User: I have a nanobody designed against a putative DnaT-like domain-containing protein from Pseudomonadota.

Target: MSLDVETGTGSATAESYASVADADTRLSALGLTNWATLSTAEKEEALRRATVHMIRAYRNRWRGTRINSTQALDWPRYEVCVDGYPVDSDIVPADIRNACIDLALKAAAGDLAPDIERAVIREKVGPIETEYSAHAHQATQYRAIDMMLAPYLKGSSAMMRLVRA

Starting nanobody: QVQLQESGGGLVQAGGSLRLSCAVSGSIFKIHFTDWYRQAPGKQRELVASLFMNWGSEYADSVKGRFTITRDNAKNTVYLQMNSLKPEDTAVYYCHANIQTSPSGIDSYDYWGQGTQVTVSS

Predicted structure:
């Protein structure tokens, strides 16, 4: 059973931004040894779940455009600049790949939270504090990943992070 | 113009089953993912089941093993098979889909249905 990894070609069938080998390397280098106890099949499933989580969280929020109309995942992309430098349109950037890997570890542990932002879209929004609370809670759960991805998103952050007094 | 229409809700006894349908009509090139959400009175809307393309299924812990999401691409219809229903499954169930409407378009967008009531009596 092989994981179909997006390598920058704009694949119509890709299932993951990252390979198992990439995940093994990163998570070992970070000392996150629980990953190493998983079977290959468990790692592949975690990476698929992480990728779908990212698509649900960030679709239509990335800078630039997907490179073709049949592309399954949100990366690679045209017309993205980060820190004043263009991002190549034939790669999955390391930050996207690494976010996927970090989320895969959470998915394997059963800790992957639902996409709260989609749940809020249809709620009748009262005072700004209600919307702020829902978004702030979700953003705090995944703060490191949000910071990693912020340069690639429209408006530079998933939301304005409001500091509670 | 894309429209999502849920059907199949209703009143059912605890332990029973229902099958919700979500018919997707309009200009459809590719459905990227489909979801079922639910909202009980006084609670936040929660994701119940999700299907990316035809392989990336995910379920809320509260429904795992009891609910199954599927899609019939020929009919552009998404199903939620709900088995072993419990009173706490009582909610309005909403269909959601992320849809690309043109082969020449690159972007895909989110569409929501109006919801269908499911009531599980004890």
């Amino acid at each position: 059973m092989s994981l179909d990894v997006e390598t920058g070609t704009g694949s119509a069938t890709a299932e993951s931004y990252a390979s198992v080998a990439d995940a093994d390397t990163r998570l070992s280098a970070l000392g996150l040894t629980n990953w190493a106890t998983l079977s290959t099949a468990e790692k592949e499933e975690a990476l698929r779940r992480a990728t779908v989580h990212m698509i649900r969280a960030y679709r239509n929020r990335w800078r630039g455009t997907r490179i073709n109309s049949t592309q399954a995942l949100d990366w690679p992309r045209y017309e993205v600049c980060v820190d004043g430098y263009p991002v190549d349109s034939d790669i999955v950037p390391a930050d996207i790949r690494n976010a996927c890997i970090d989320l895969a570890l959470k998915a394997a542990a059963g800790d992957l939270a639902p996409d709260i932002e989609r749940a809020v879209i249809r709620e009748k929004v009262g005072p700004i504090e209600t919307e702020y609370s829902a978004h702030a809670h979700q953003a705090t759960q995944y703060r490191a990943i949000d910071m990693m991805l912020a340069p690639y998103l429209k408006g530079s952050s998933a939301m304005m992070r409001l500091v509670r007094a | 113009q894309v429209q999502l229409q849920e059907s199949g809700g209703g009143l059912v006894q605890a332990g029973g089953s229902l099958r919700l349908s979500c018919a997707v009509s309009g200009s459809i090139f590719k459905i990227h993912f489909t979801d079922w959400y639910r909202q009980a009175p006084g609670k936040q809307r929660e994701l119940v089941a999700s299907l990316f393309m035809n392989w990336g299924s995910e379920y809320a812990d509260s429904v795992k093993g009891r609910f199954t999401i599927t899609r019939d691409n020929a009919k552009n219809t998404v199903y939620l098979q709900m088995n072993s229903l419990k009173p706490e499954d009582t909610a309005v169930y909403y269909c959601h889909a992320n849809i690309q409407t043109s082969p020449s378009g690159i972007d895909s967008y989110d569409y929501w249905g109006q919801g269908t009531q499911v009531t599980v009596s004890s």

How does it sit?

Reply: None of these nanobodies has been made or tested, so the structures and binding effects are all predictions. Numbering runs sequentially along each chain, not by an antibody scheme.

The nanobody covers an arginine-rich helix and nearby loops. Its Phe33, Phe52 and Trp55 lie on a hydrophobic patch around the target's Val52 and Ile55, while its Asp35 and Glu58 form salt bridges with the target's Arg56 and Arg49, respectively. Its His32, Asn98 and Ser108 hydrogen-bond to the target's Arg59, and CDR3 reaches the target loop around Arg66 and Ser69. This is our first baseline, the best design so far, against which a mutant is judged.

User: What does Ser108Val in CDR3 do?

Reply: Predicted binding is weaker. Valine keeps the backbone hydrogen bond to the target's Asn60 but, lacking a hydroxyl, only rests against Arg59. The nanobody's Gln100 and Pro103 also lose their bonds to the target's Ser69, which may contribute.

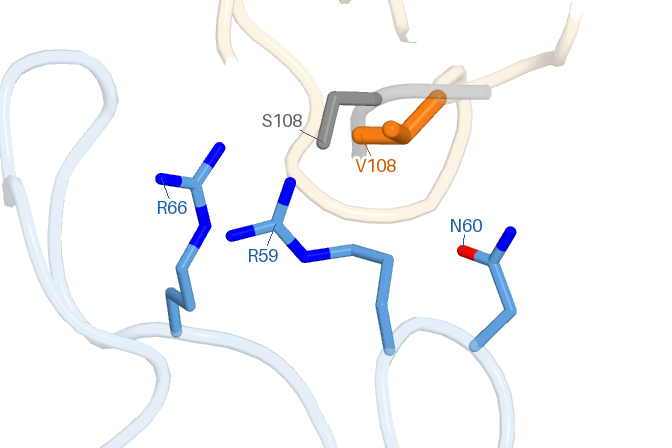
Ser108Val, old side chain gray and new orange, with the target's Arg59, Asn60 and Arg66 in blue. Dashes in these pictures mark polar contacts in a single prediction; the text goes by what most predictions agree on, which may be fewer bonds.

User: And Lys30Asn with Phe33Val, in CDR1?

Reply: Predicted affinity is much lower, and no reliable pose emerges. Lys30 bonds to the backbone of the target's Thr70, and Phe33 covers its Ile55. Shorter side chains may fall short of both, though neither change can be blamed individually.

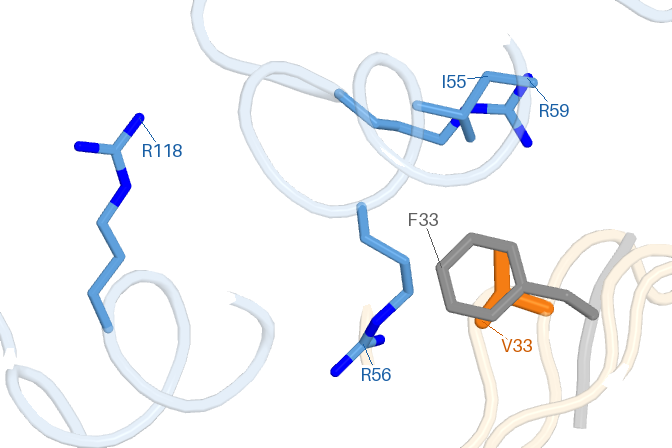
Phe33Val with the target's Ile55, Arg56 and Arg59.

User: How about Phe29Val plus Gly105Tyr?

Reply: This mutant has weaker predicted binding. Both original residues, in CDR1 and CDR3, only graze the target near Ser69, and neither replacement makes a lasting contact. The cost may be indirect, since the nanobody's Met53 leaves the target's Ala72 and its Asn98 loses the bond to Arg59.

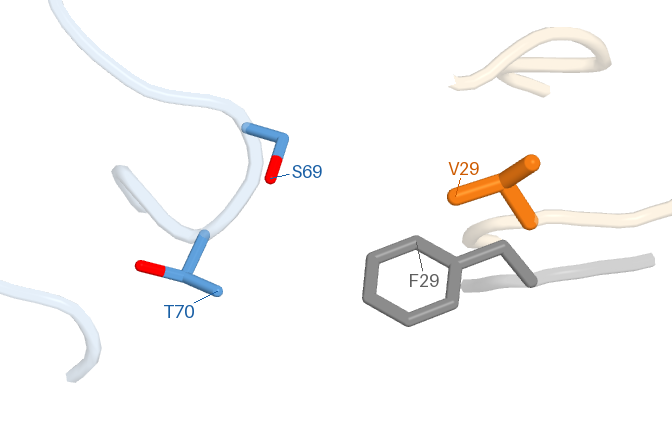
Phe29Val beside the target's Ser69 and Thr70.

User: What about Ser108Thr?

Reply: Predicted affinity is higher, so this becomes the baseline. Like valine, threonine keeps the backbone bond to the target's Asn60 and loses the bond to Arg59, so the contacts don't explain the gain.

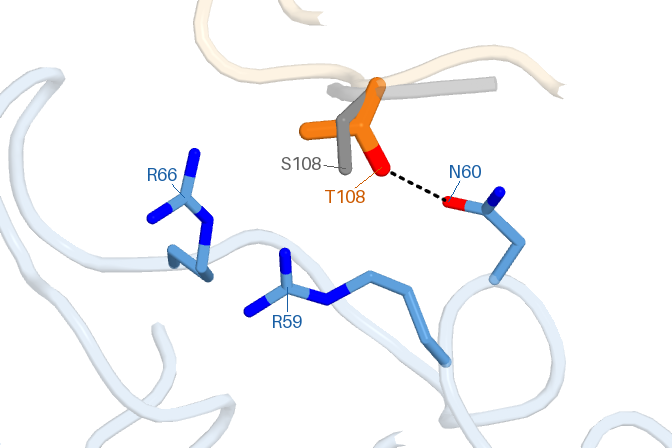
Ser108Thr among the target's Arg59, Asn60 and Arg66.

User: What happens with Phe52Tyr and Ile106Asp together?

Reply: They give stronger predicted binding, and both join the baseline. The pose shifts. In CDR2, tyrosine still covers the target's Val52 and Ile55, giving up Leu73 but adding hydrogen bonds to Arg59 and the Ala72 backbone. In CDR3, isoleucine lay against the target's Arg66 with a backbone bond; aspartate keeps that and adds salt bridges to Arg66 and Arg77. Both plausibly suit this positively charged surface, but their shares can't be separated.

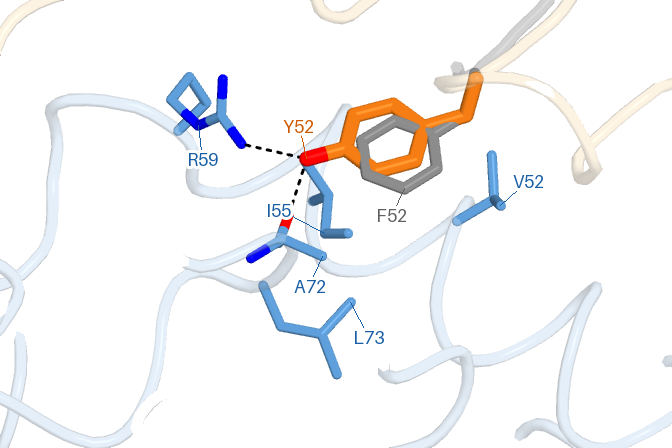
Phe52Tyr with the target's Val52, Ile55, Arg59 and Ala72.

User: And Met53Leu in CDR2?

Reply: Predicted binding is far weaker. Methionine rests on the target's Ala72, whereas leucine finds no stable contact here. The nanobody moves and its Asp106 loses both salt bridges, so the cost probably reflects that wider rearrangement.

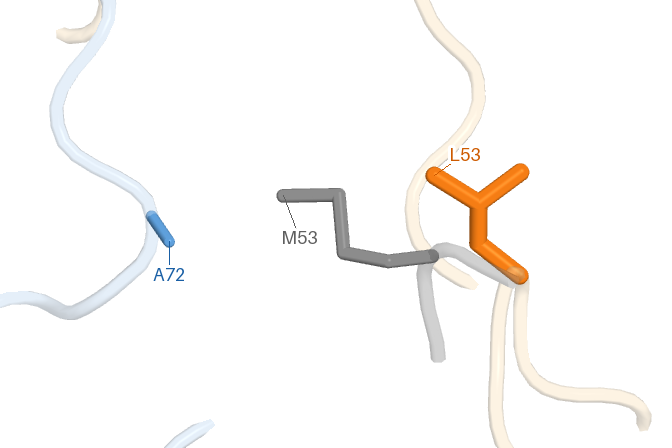
Met53Leu near the target's Ala72.

User: How does Tyr52Ser with Asp107Gly fare?

Reply: Its predicted affinity is much lower, with no dependable pose. Serine lacks the ring that covers the target's Val52 and Ile55 and carries a hydroxyl toward Arg59. Asp107 only brushes the target's Asn60, making tyrosine's loss the likelier cause, though glycine could also loosen CDR3.

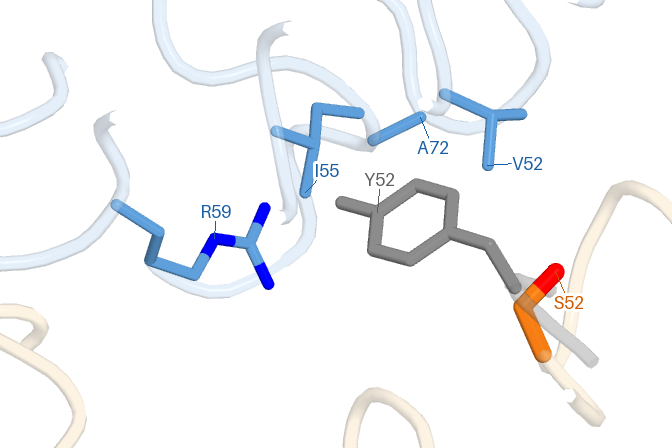
Tyr52Ser with the target's Val52, Ile55, Arg59 and Ala72.

User: What does Gly56Phe do in CDR2?

Reply: It makes predicted binding weaker. Glycine hardly meets the target's Val52, while the ring lies against Arg48, Arg49 and Val52. The pose shifts, so the added contact may come at the expense of fit.

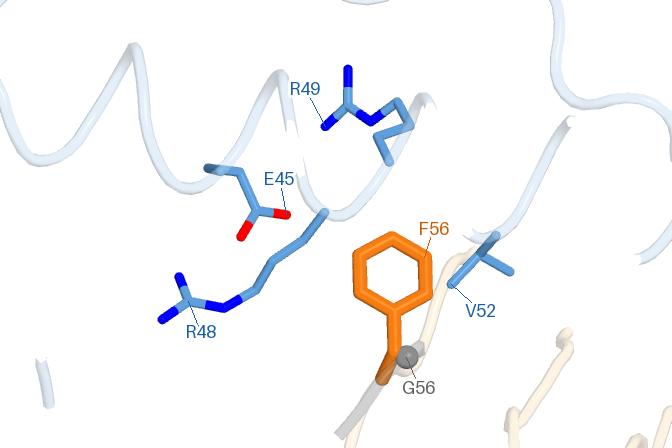
Gly56Phe against the target's Arg48, Arg49 and Val52.

User: And Gly56Phe combined with Asp106Asn?

Reply: Again, predicted affinity is lower than the baseline's. The ring makes the same contacts, while neutral asparagine hydrogen-bonds to the target's Arg66 but forms no salt bridge with it or Arg77. Since Gly56Phe is unfavorable alone, the cost of losing the charge is unclear.

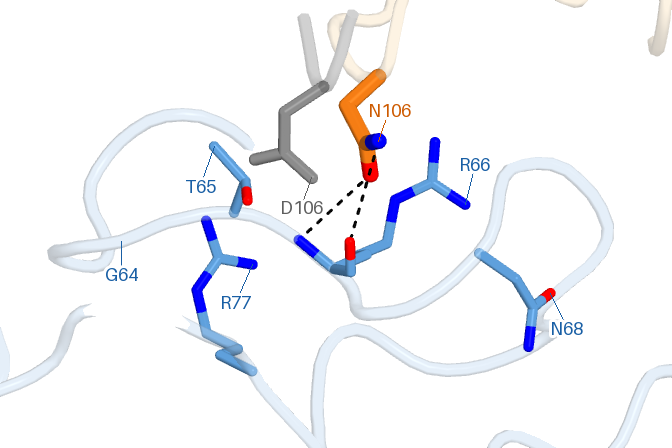
Asp106Asn with the target's Thr65, Arg66 and Arg77.

User: What about Trp55Tyr with Gly56Tyr?

Reply: Much weaker binding is predicted. Tryptophan spans the target's Glu15, Arg48 and Val52; Tyr55 instead bonds to the backbone of its Thr13, and Tyr56 leans on Arg48. The pose changes, and the nanobody's Tyr52 loses its bond to the target's Arg59. Two smaller rings apparently don't replace the broad one, though either change could be responsible.

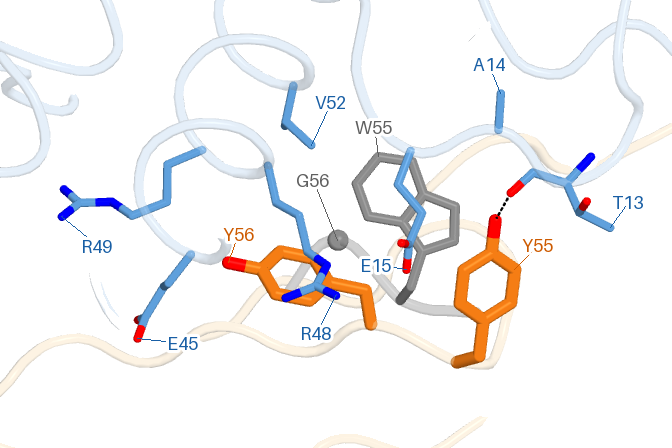
Trp55Tyr and Gly56Tyr near the target's Thr13, Glu15, Arg48 and Val52.

User: How about Gln100Glu in CDR3?

Reply: Predicted affinity is lower. Glutamate trades a backbone bond to the target's Ser69 for a salt bridge with Arg66. As the pose shifts, the nanobody's His32 leaves the target's Arg59, and its Lys30 approaches the like-charged Arg66. Those costs may outweigh the new pairing.

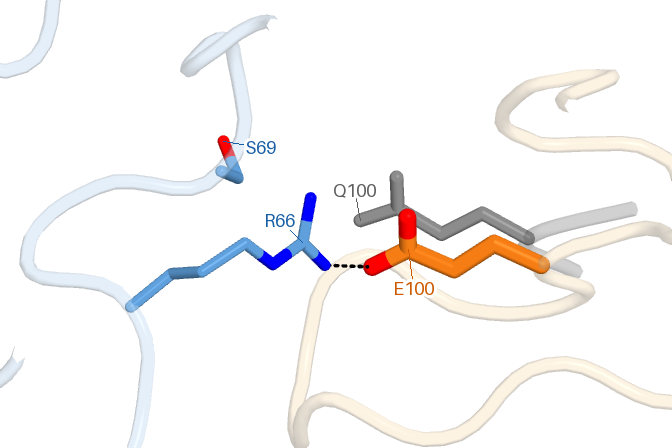
Gln100Glu with the target's Arg66 and Ser69.

User: And Trp55His alone?

Reply: Predicted binding is far weaker, and the nanobody can't be placed with confidence. The smaller, more polar ring probably can't cover the target's Glu15, Arg48 and Val52 as tryptophan does.

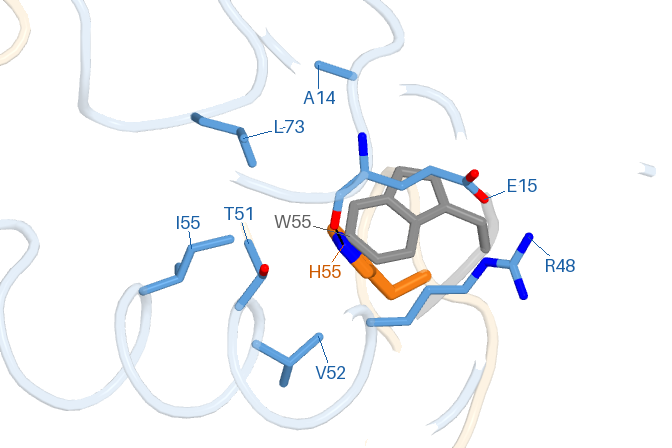
Trp55His with the target's Glu15, Arg48 and Val52.

User: What comes of Met53Glu plus Asp106Ser?

Reply: Much lower predicted affinity, without a trustworthy pose. Glutamate puts a charge where methionine meets the target's nonpolar Ala72, and serine removes the charge that pairs with its Arg66 and Arg77. Either could matter.

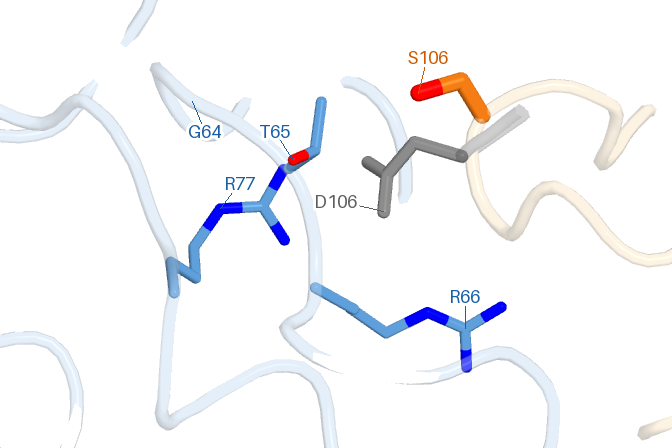
Asp106Ser with the target's Thr65, Arg66 and Arg77.

User: What about Lys30Leu with Glu58Arg?

Reply: Predicted binding is about the same, so the baseline stays. Leucine gives up the bond to the target's Thr70. In CDR2, arginine replaces the salt bridge to the target's Arg49 with one to Asp115, though it remains near Arg49's positive charge. Gains and losses may balance in the shifted pose.

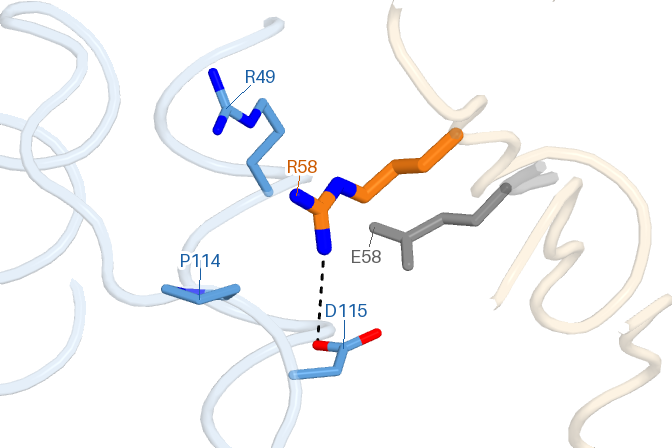
Glu58Arg with the target's Arg49, Pro114 and Asp115.

User: And Phe29Leu with Asn98Arg?

Reply: This pair has far lower predicted affinity. Leucine loses phenylalanine's contact with the target's Ser69, and in CDR3, arginine scarcely reaches the Arg59 that asparagine bonds to. The pose moves, and the nanobody's Met53 leaves the target's Ala72. Repulsion between arginines is plausible, but that change isn't isolated.

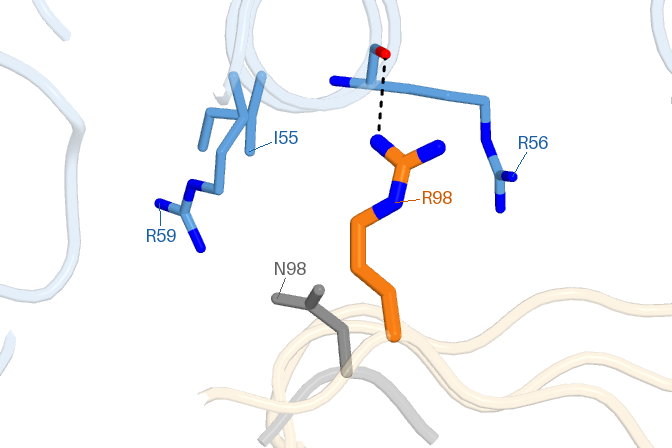
Asn98Arg near the target's Ile55, Arg56 and Arg59.

User: How does Asp35Gln with Asp106Glu turn out?

Reply: Predicted binding is much weaker, and the pose is uncertain. Glutamine can't keep Asp35's salt bridge to the target's Arg56. Glutamate retains its charge but may be too long to sit against the target's Arg66 and Arg77. Their effects can't be told apart.

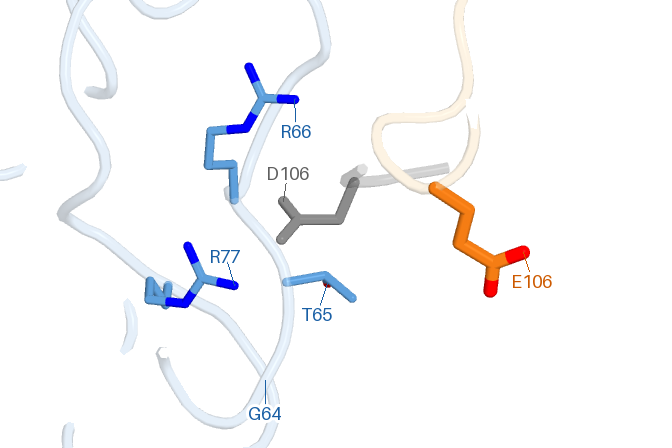
Asp106Glu laid onto the baseline's pose, with the target's Thr65, Arg66 and Arg77.

User: What does Thr108Trp do?

Reply: Predicted affinity is essentially unchanged, and threonine stays. Tryptophan still touches the target's Arg59, adds contact with Arg66 and bonds to Asn60 through its side chain instead of its backbone. The pose adjusts and the nanobody's Asp106 loses a backbone bond to Arg66, perhaps offsetting the extra contact.

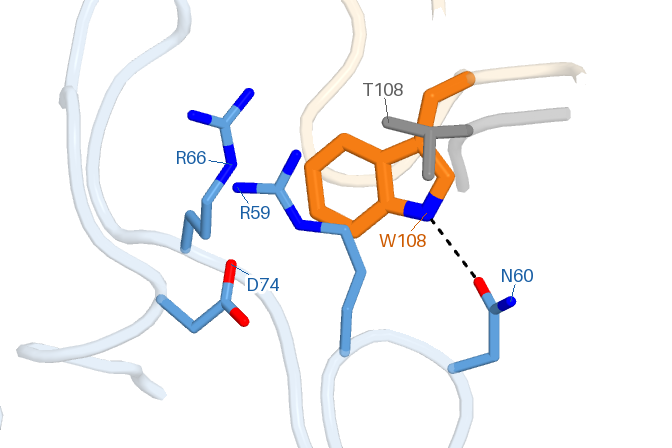
Thr108Trp among the target's Arg59, Asn60 and Arg66.

User: And His32Phe with Met53Leu?

Reply: Predicted binding is stronger, and both changes are kept. In CDR1, phenylalanine drops histidine's hydrogen bond but still lies against the target's Arg59, a pairing that suits aromatic rings. Leucine now holds methionine's contact with the target's Ala72, and the nanobody's Gln100 switches from the target's Ser69 to Arg66. Met53Leu alone is strongly unfavorable, so Phe32 seems to make leucine workable, although His32Phe is never assessed alone.

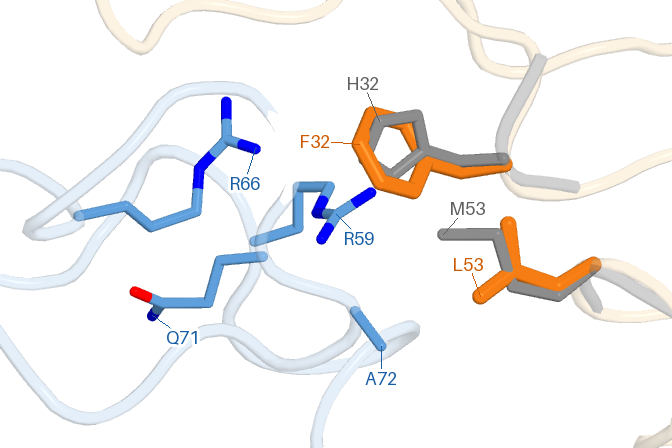
His32Phe and Met53Leu with the target's Arg59, Arg66 and Ala72.

User: Which design is best overall?

Reply: The one carrying His32Phe, Phe52Tyr, Met53Leu, Ile106Asp and Ser108Thr. Its predicted affinity is far higher than the starting design's, and its interface is modelled with confidence.

Final nanobody: QVQLQESGGGLVQAGGSLRLSCAVSGSIFKIFFTDWYRQAPGKQRELVASLYLNWGSEYADSVKGRFTITRDNAKNTVYLQMNSLKPEDTAVYYCHANIQTSPSGDDTYDYWGQGTQVTVSS

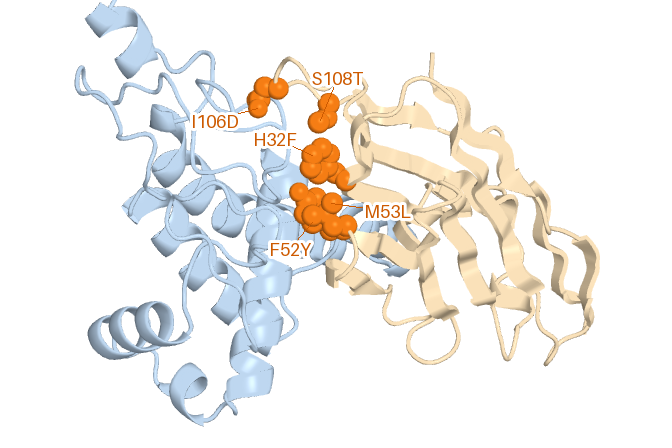
The final complex, target pale blue and nanobody pale orange, with side chains that differ from the start as orange spheres.

User: So what does this target want from a binder?

Reply: The predictions favor aromatic rings over the target's Val52 and Ile55, supplied by the nanobody's Phe33, Tyr52 and Trp55, with the clearest evidence for tryptophan. They also favor short acidic side chains facing arginines: the nanobody's Asp35 at the target's Arg56, and its Asp106 at Arg66 and Arg77, although both are judged only from paired changes.

Around the target's Arg59, the preferred nanobody residues are Phe32, the hydrogen-bonding Tyr52 and Asn98, and threonine or tryptophan at 108. Nanobody position 53 suits a nonpolar side chain on the target's Ala72, with leucine favored only alongside Phe32, while positions 30 and 58 appear more forgiving.

On the nanobody, the predictions argue against shrinking the aromatic residues, adding a ring at 56, placing valine at 108 and, less certainly, putting a positive charge at 98. Even a new salt bridge, like Glu100's, can leave predicted binding weaker when other contacts give way.